Reading side chains in a minibinder for a DUF3828 protein

The target is a DUF3828 domain-containing protein from Methylobacterium.

Target sequence: MKKTILALSLLGYGLAPALAADPGPEATVKKLYAEPHPNHSSVYSKRLQGLFDADAKQANGATGNLDFDYRLNGEPLKPDTVKNLTFKEATEGKDQAKVTVERKGGNGANVIVYDLVREDGGWRVSDAHAIGDRKWQLSTILKGESR

Starting binder sequence: QYERLYYYLKKVEGGYEGMREKRDKYREYLKNPELVNEEKKKEILDGYREVYEKLINSEQFKDVPEEEKEELKKEFEEFYKSVEEKLDELLEEQ

Predicted structure:
């Protein structure tokens, strides 16, 4: 009886359900592309979501400092957009990552790099910037400092 | 918000710049609401509509699919109403 109780205790202790693995950096950015609009997502860091919210507040029902859909560098998102993109993840330590997004078959002229941090137990998008022919940084635009 | 509107404005000469000019004036009134009167309200709203009408009458707009034209019209009407309502609020607070 004591040995059975000990075995059950070990099984109960060892059988505690593992928490589901949180989405990685690539899955986090893909979720962002599923959002109907670029200005709100549960995958934004608190700081980045705050920048979006501040931009919307100062816009007072008109256009904010961010006046284009940054996820495709101004092109409208369509339902089949994600299947035409490549997502390349680069981990930069335990708590930082980048995801580079570009159109399949692209020539590097229009590439978006997402910065991710760990926050509240998950990956969060903390910023984004475009490289190639047109350069911008999302946080800088949202603050109204530059385009 | 209003990303489709701005996407098409960038394809028409002076469209994006005209829209940004009216936005800058609107922001001035948000910061200085005492400058707003009925004449200024009309000037801003007419300015926005003028830029939109320049877009929909452009050669570049002729080839836009009808479905996108309808979504764009809806988007502009929501934008225009949003600005109008805010300007009315500023006038009432005086």
């Amino acid at each position: 009886m004591k040995k059975t109780i000990l075995a059950l205790s070990l099984l109960g202790y060892g059988l505690a359900p593992a928490l589901a693995a949180d989405p990685g950096p690539e899955a986090t950015v893909k979720k962002l592309y599923a959002e109907p609009h670029p200005n709100h997502s549960s995958v934004y860091s608190k700081r980045l979501q705050g920048l979006f919210d501040a931009d919307a507040k100062q816009a007072n029902g008109a256009t904010g400092n961010l006046d284009f859909d940054y996820r495709l560098n101004g092109e409208p998102l369509k339902p089949d957009t994600v299947k035409n993109l490549t997502f390349k993840e680069a981990t930069e330590g335990k708590d930082q990552a980048k995801v580079t997004v570009e159109r399949k078959g692209g020539n590097g002229a229009n590439v978006i790099v997402y910065d991710l941090v760990r926050e509240d137990g998950g990956w969060r998008v903390s910023d984004a910037h475009a490289i190639g022919d047109r350069k911008w940084q999302l946080s800088t635009i949202l603050k109204g400092e530059s385009r | 918000q209003y990303e489709r509107l701005y996407y098409y404005l960038k394809k028409v000469e002076g469209g994006y710049e005209g829209m940004r000019e009216k936005r800058d004036k609107y922001r001035e009134y948000l910061k200085n609401p005492e400058l707003v009167n009925e004449e200024k309200k009309k000037e801003i709203l007419d300015g926005y509509r003028e830029v939109y009408e320049k877009l929909i009458n452009s050669e570049q707009f002729k080839d836009v699919p009808e479905e996108e034209k309808e979504e764009l019209k809806k988007e502009f009407e929501e934008f225009y109403k949003s600005v109008e309502e805010k300007l009315d609020e500023l006038l009432e607070e005086q």

All structures and outcomes here are computational predictions, and none was measured in an experiment.

Q: What happens when the starting binder, the first parent, takes the mutation Y6R in helix 1?

A: The modelled interface deteriorates sharply. Binder Y6 hydrogen-bonds to target T63 and rests against both T63 and D67, whereas the arginine variant cannot be placed on the target with confidence. A positive charge might seem to suit D67, but a flexible arginine probably cannot replace the flat ring and its precisely held hydroxyl.

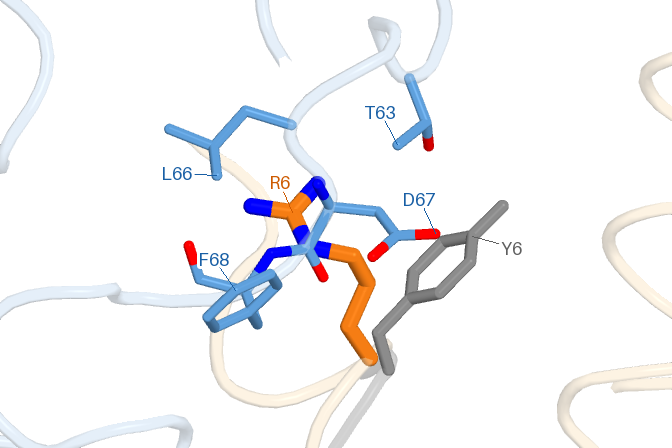
Y6R, laid onto the parent's pose, with the old side chain gray, the new one orange and target T63, L66, D67 and F68 blue. Each close-up shows one of several predicted models, with close polar atoms joined by dashes; some don't hold up in repeat predictions, and the text doesn't count them.

Q: How does Y2F, in the binder's N-terminal loop, fare?

A: The modelled interface deteriorates, so Y2 stays. The tyrosine lies against target A62 and hydrogen-bonds to the backbone of G61. Phenylalanine keeps the ring but lacks the hydroxyl, and the variant has no reliable predicted placement, which suggests that the hydroxyl helps seat this parent.

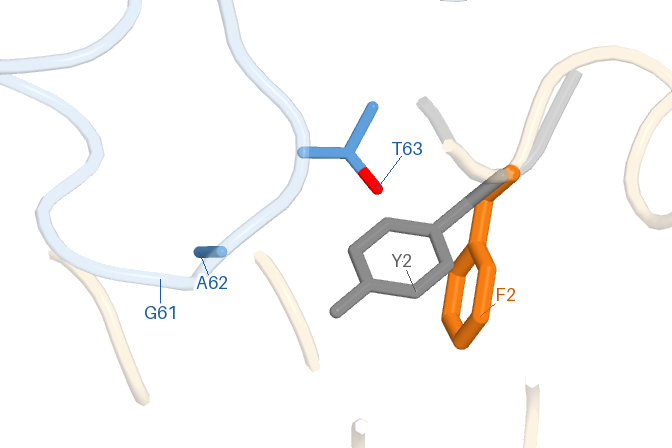
Y2F beside target G61, A62 and T63.

Q: What does R20N do in the binder's helix 2?

A: The modelled interface is about the same, and the parent is kept. Binder R20 sits near the similarly charged target R147, while asparagine makes no lasting contact. Elsewhere, binder K10 gains a salt bridge to target D67, but binder Y16 and R23 lose hydrogen bonds to target R147 and G64, respectively. These changes may cancel.

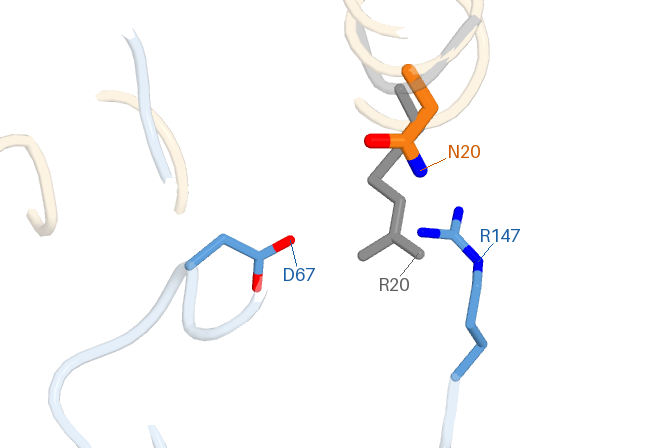
R20N with target D67 and R147.

Q: What is the effect of E3L in helix 1?

A: The modelled interface improves, and this variant becomes the parent. Binder E3 lies against target P38, F68 and D69; leucine keeps these neighbors and adds D67. A nonpolar side chain plausibly suits the proline and phenylalanine better, and it removes a negative charge beside the aspartates. Binder R20 also leaves the vicinity of target R147, although the hydrogen bonds from binder Y16 to R147 and from binder R23 to target G64 are lost.

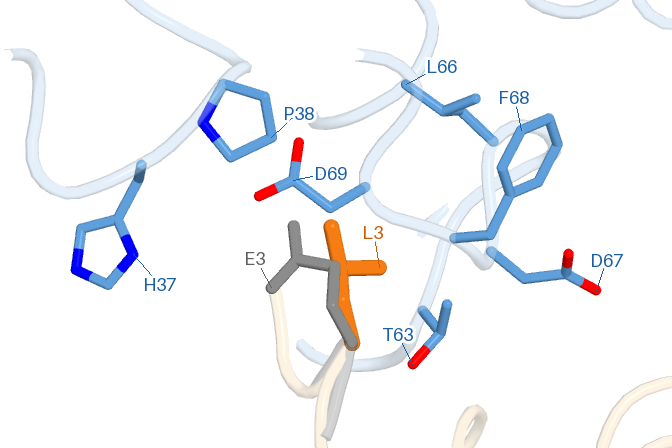
E3L among target H37, P38, T63 and L66 through D69.

Q: With L3 in place, what follows from R27Y in helix 2?

A: This mutation makes the modelled interface deteriorate and is dropped. Binder R27 hydrogen-bonds to target N65. Tyrosine instead leans on target A59 and bonds to the backbone of T63, while binder R23 regains its bond to target G64. These contacts look reasonable and do not explain the decline.

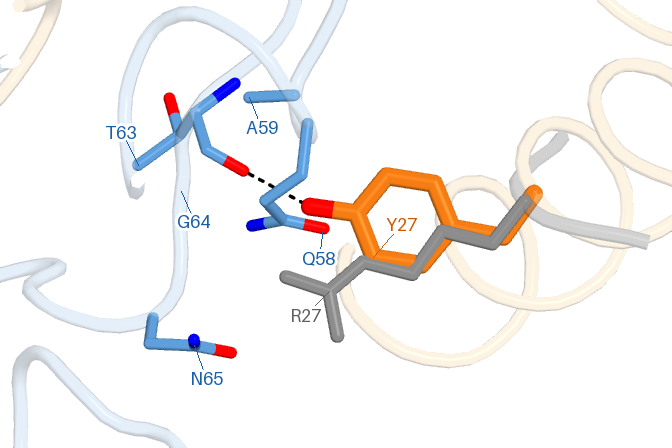
R27Y near target Q58, A59, T63, G64 and N65.

Q: How does the binder respond to R4L in helix 1?

A: The modelled interface improves greatly, and R4L joins E3L in the parent. Arginine only grazes target P76, whereas leucine settles against it. The nonpolar proline ring is a natural partner for leucine, and covering it probably outweighs the loss of a hydrogen bond from the backbone of binder Q1 to target T63.

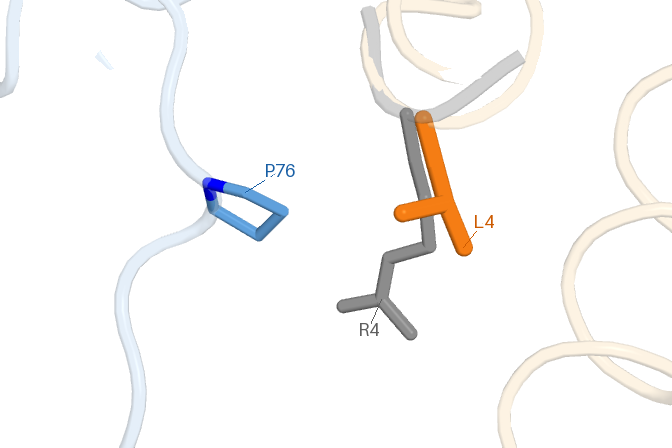
R4L next to target P76.

Q: What comes of E68P in the binder's helix 5?

A: The modelled interface is essentially unchanged, so E68 remains. The glutamate only brushes target K78, and proline has no stable partner, suggesting a peripheral position. Binder Q1 recovers its backbone bond to target T63, while binder Y2 loses its bond to target G61 and a contact with T63. In this variant, at least, the G61 bond appears dispensable.

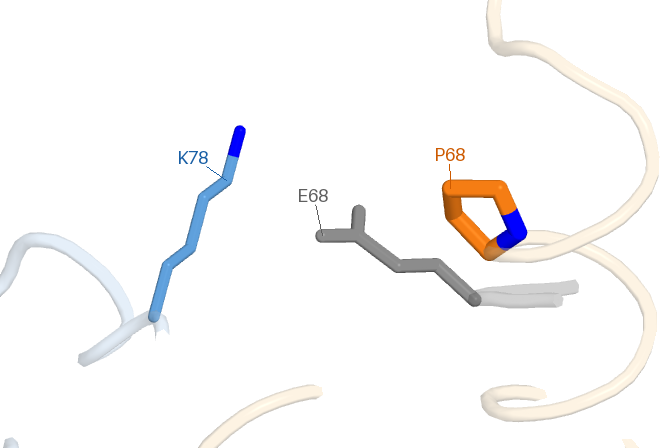
E68P with target K78.

Q: Further along helix 5, what does V83F do?

A: The modelled interface deteriorates severely, and V83 is retained. Both valine and phenylalanine touch target A62, but in the variant binder Y2 loses its hold on target G61, A62 and T63. The larger ring probably crowds this loop and disturbs its fit against Y2. A mutation can thus keep its own contact while costing another residue its partners.

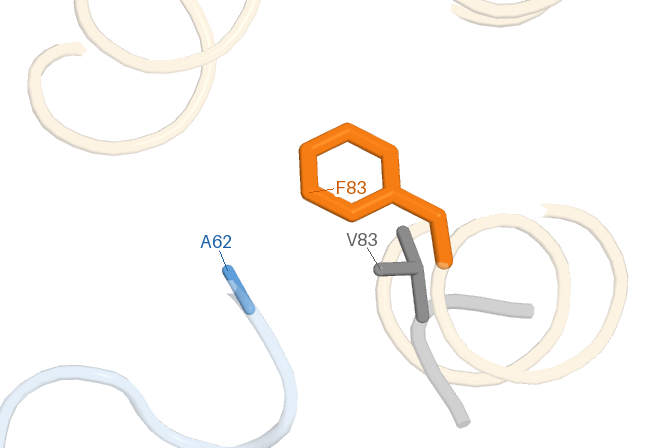
V83F beside target A62.

Q: How does R20K in helix 2 compare with the parent?

A: The modelled interface holds level, and the mutation is not carried forward. In this parent, binder R20 forms a salt bridge with target D67. The shorter lysine keeps the charge but finds no consistent contact, so the bridge seems to contribute little.

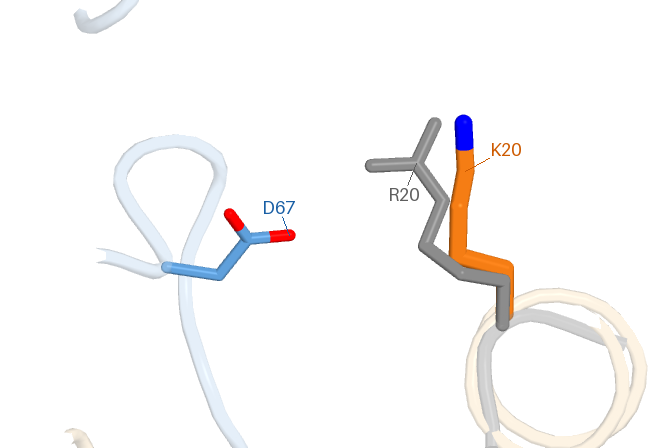
R20K with target D67.

Q: What happens with Y16K, also in helix 2?

A: A large deterioration of the modelled interface follows, and the parent stands. Binder Y16 lies against target D67 and hydrogen-bonds to it. Lysine does neither and ends up near the positive target R134. Binder Y2 also loses touch with target T63, and binder L4 with target P76. Loss of the ring and charge repulsion may together unsettle the wider interface.

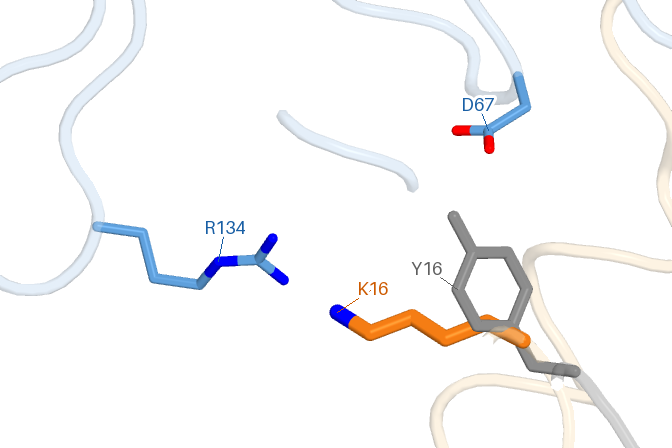
Y16K with target D67 and R134.

Q: What is the result of F79M in helix 5?

A: The modelled interface improves, so the parent now carries E3L, R4L and F79M. Binder F79 presses on target A62, while methionine only skims G61, A62 and T63. New packing appears elsewhere, with binder Y2, R23 and Y26 meeting target G61, T63 and N60, respectively. The slimmer, more flexible side chain may let the target loop settle against these residues.

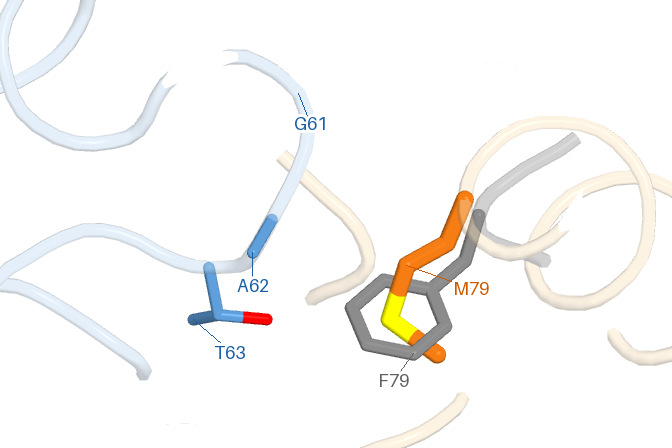
F79M alongside target G61, A62 and T63.

Q: On this parent, what does L3F do in helix 1?

A: It leaves the modelled interface about where it was, and L3 stays. Phenylalanine retains leucine's contacts with target P38, D67, F68 and D69 and also reaches L66. Taken with E3L, this suggests that the site prefers a nonpolar residue and has room for a ring, without rewarding the extra size.

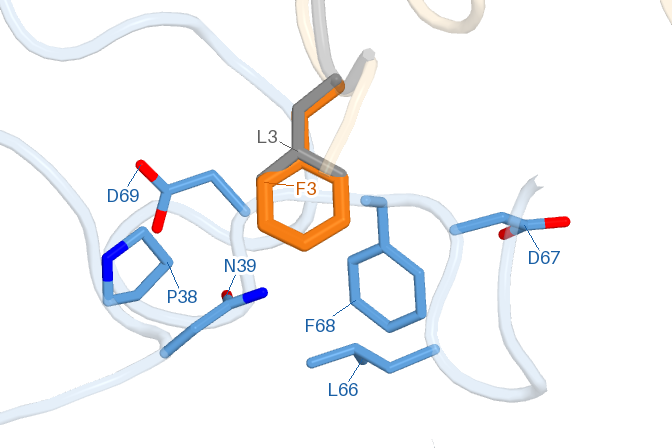
L3F among target P38, N39 and L66 through D69.

Q: How does Y26E in helix 2 turn out?

A: The modelled interface deteriorates markedly, so Y26 is kept. The binder's tyrosine hydrogen-bonds to the backbone of target N60 and lies against N60 and A62. With glutamate, the prediction finds no dependable arrangement of the complex. A likely reason is that glutamate offers neither a broad ring for packing nor a hydroxyl to donate a hydrogen bond.

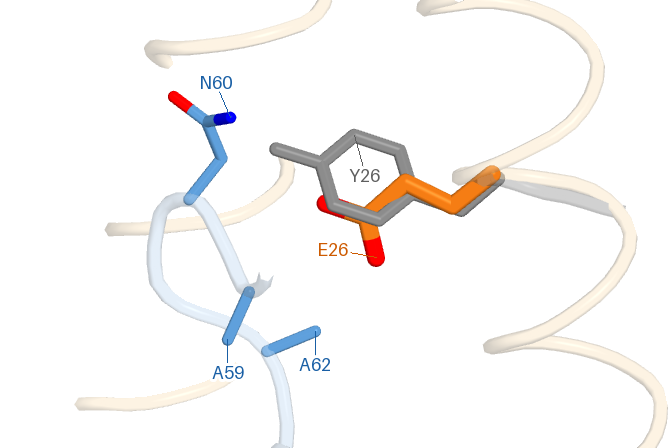
Y26E, laid onto the parent's pose, with target A59, N60 and A62.

Q: What about R27T at the next binder position?

A: Little changes in the modelled interface, and the parent is retained. The hydrogen bond from R27 to target N65 disappears, and threonine scarcely reaches target Q58. Binder R23, however, switches from target G64 to N65 and the backbone of T63, while binder R20 takes up the G64 backbone. The neighboring arginines may compensate, even though binder Y26 loses its packing against target N60.

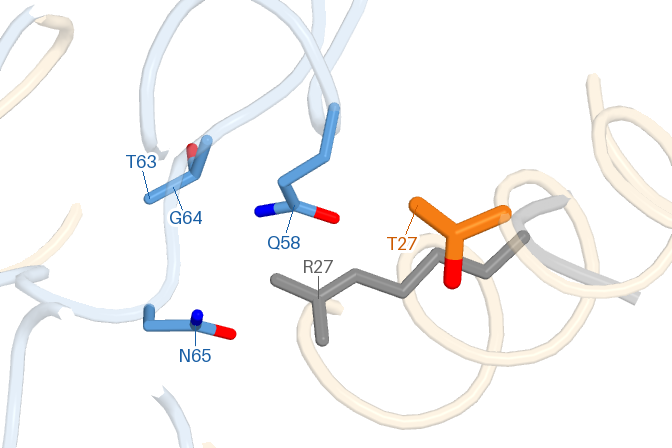
R27T near target Q58, T63, G64 and N65.

Q: What does R20K in helix 2 do now that the parent contains M79?

A: Again the modelled interface is much the same, and R20 stays. As before, the salt bridge to target D67 is lost and lysine gains no regular partner. Together with R20N, this points to a tolerant position.

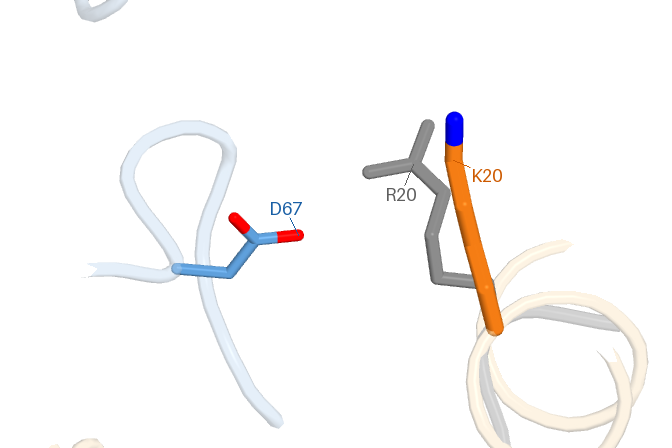
R20K in the M79 parent, with target D67.

The best design overall combines E3L, R4L and F79M. Its modelled interface is greatly improved over the start and is predicted with confidence.

Final binder sequence: QYLLLYYYLKKVEGGYEGMREKRDKYREYLKNPELVNEEKKKEILDGYREVYEKLINSEQFKDVPEEEKEELKKEFEEMYKSVEEKLDELLEEQ

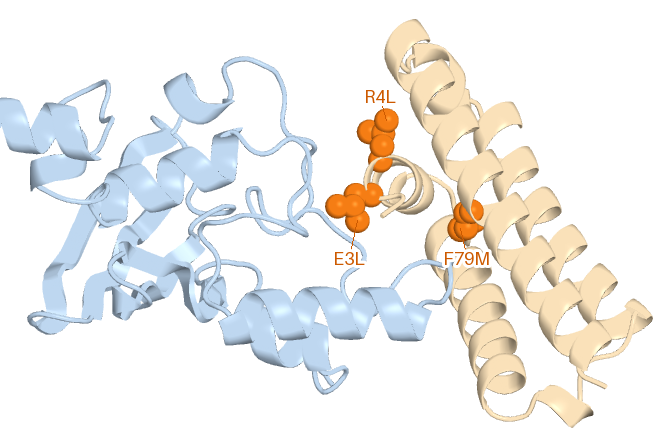
The final complex, with the target pale blue, the binder pale orange and the side chains from E3L, R4L and F79M as orange spheres.

The predictions favor a binder that holds the target loop from N60 to D69 with tyrosines, which combine packing with hydrogen bonding. Binder Y2 meets target G61 through T63, Y6 meets T63 and D67, Y16 meets D67, and Y26 meets N60 and A62. They also favor nonpolar side chains early in the binder's helix 1: leucine or phenylalanine at position 3 against target P38 and F68, and leucine at position 4 against target P76.

Near target A62, methionine at binder position 79 and valine at 83 are both preferred to phenylalanine. Binder positions 20 and 68 tolerate the replacements tried, and position 27 accepts arginine or threonine more readily than tyrosine. The largest predicted penalties come from adding a bulky ring at binder position 83 and from exchanging Y6, Y16 or Y26 for the charged residues tried, even where an opposite charge lies nearby on the target.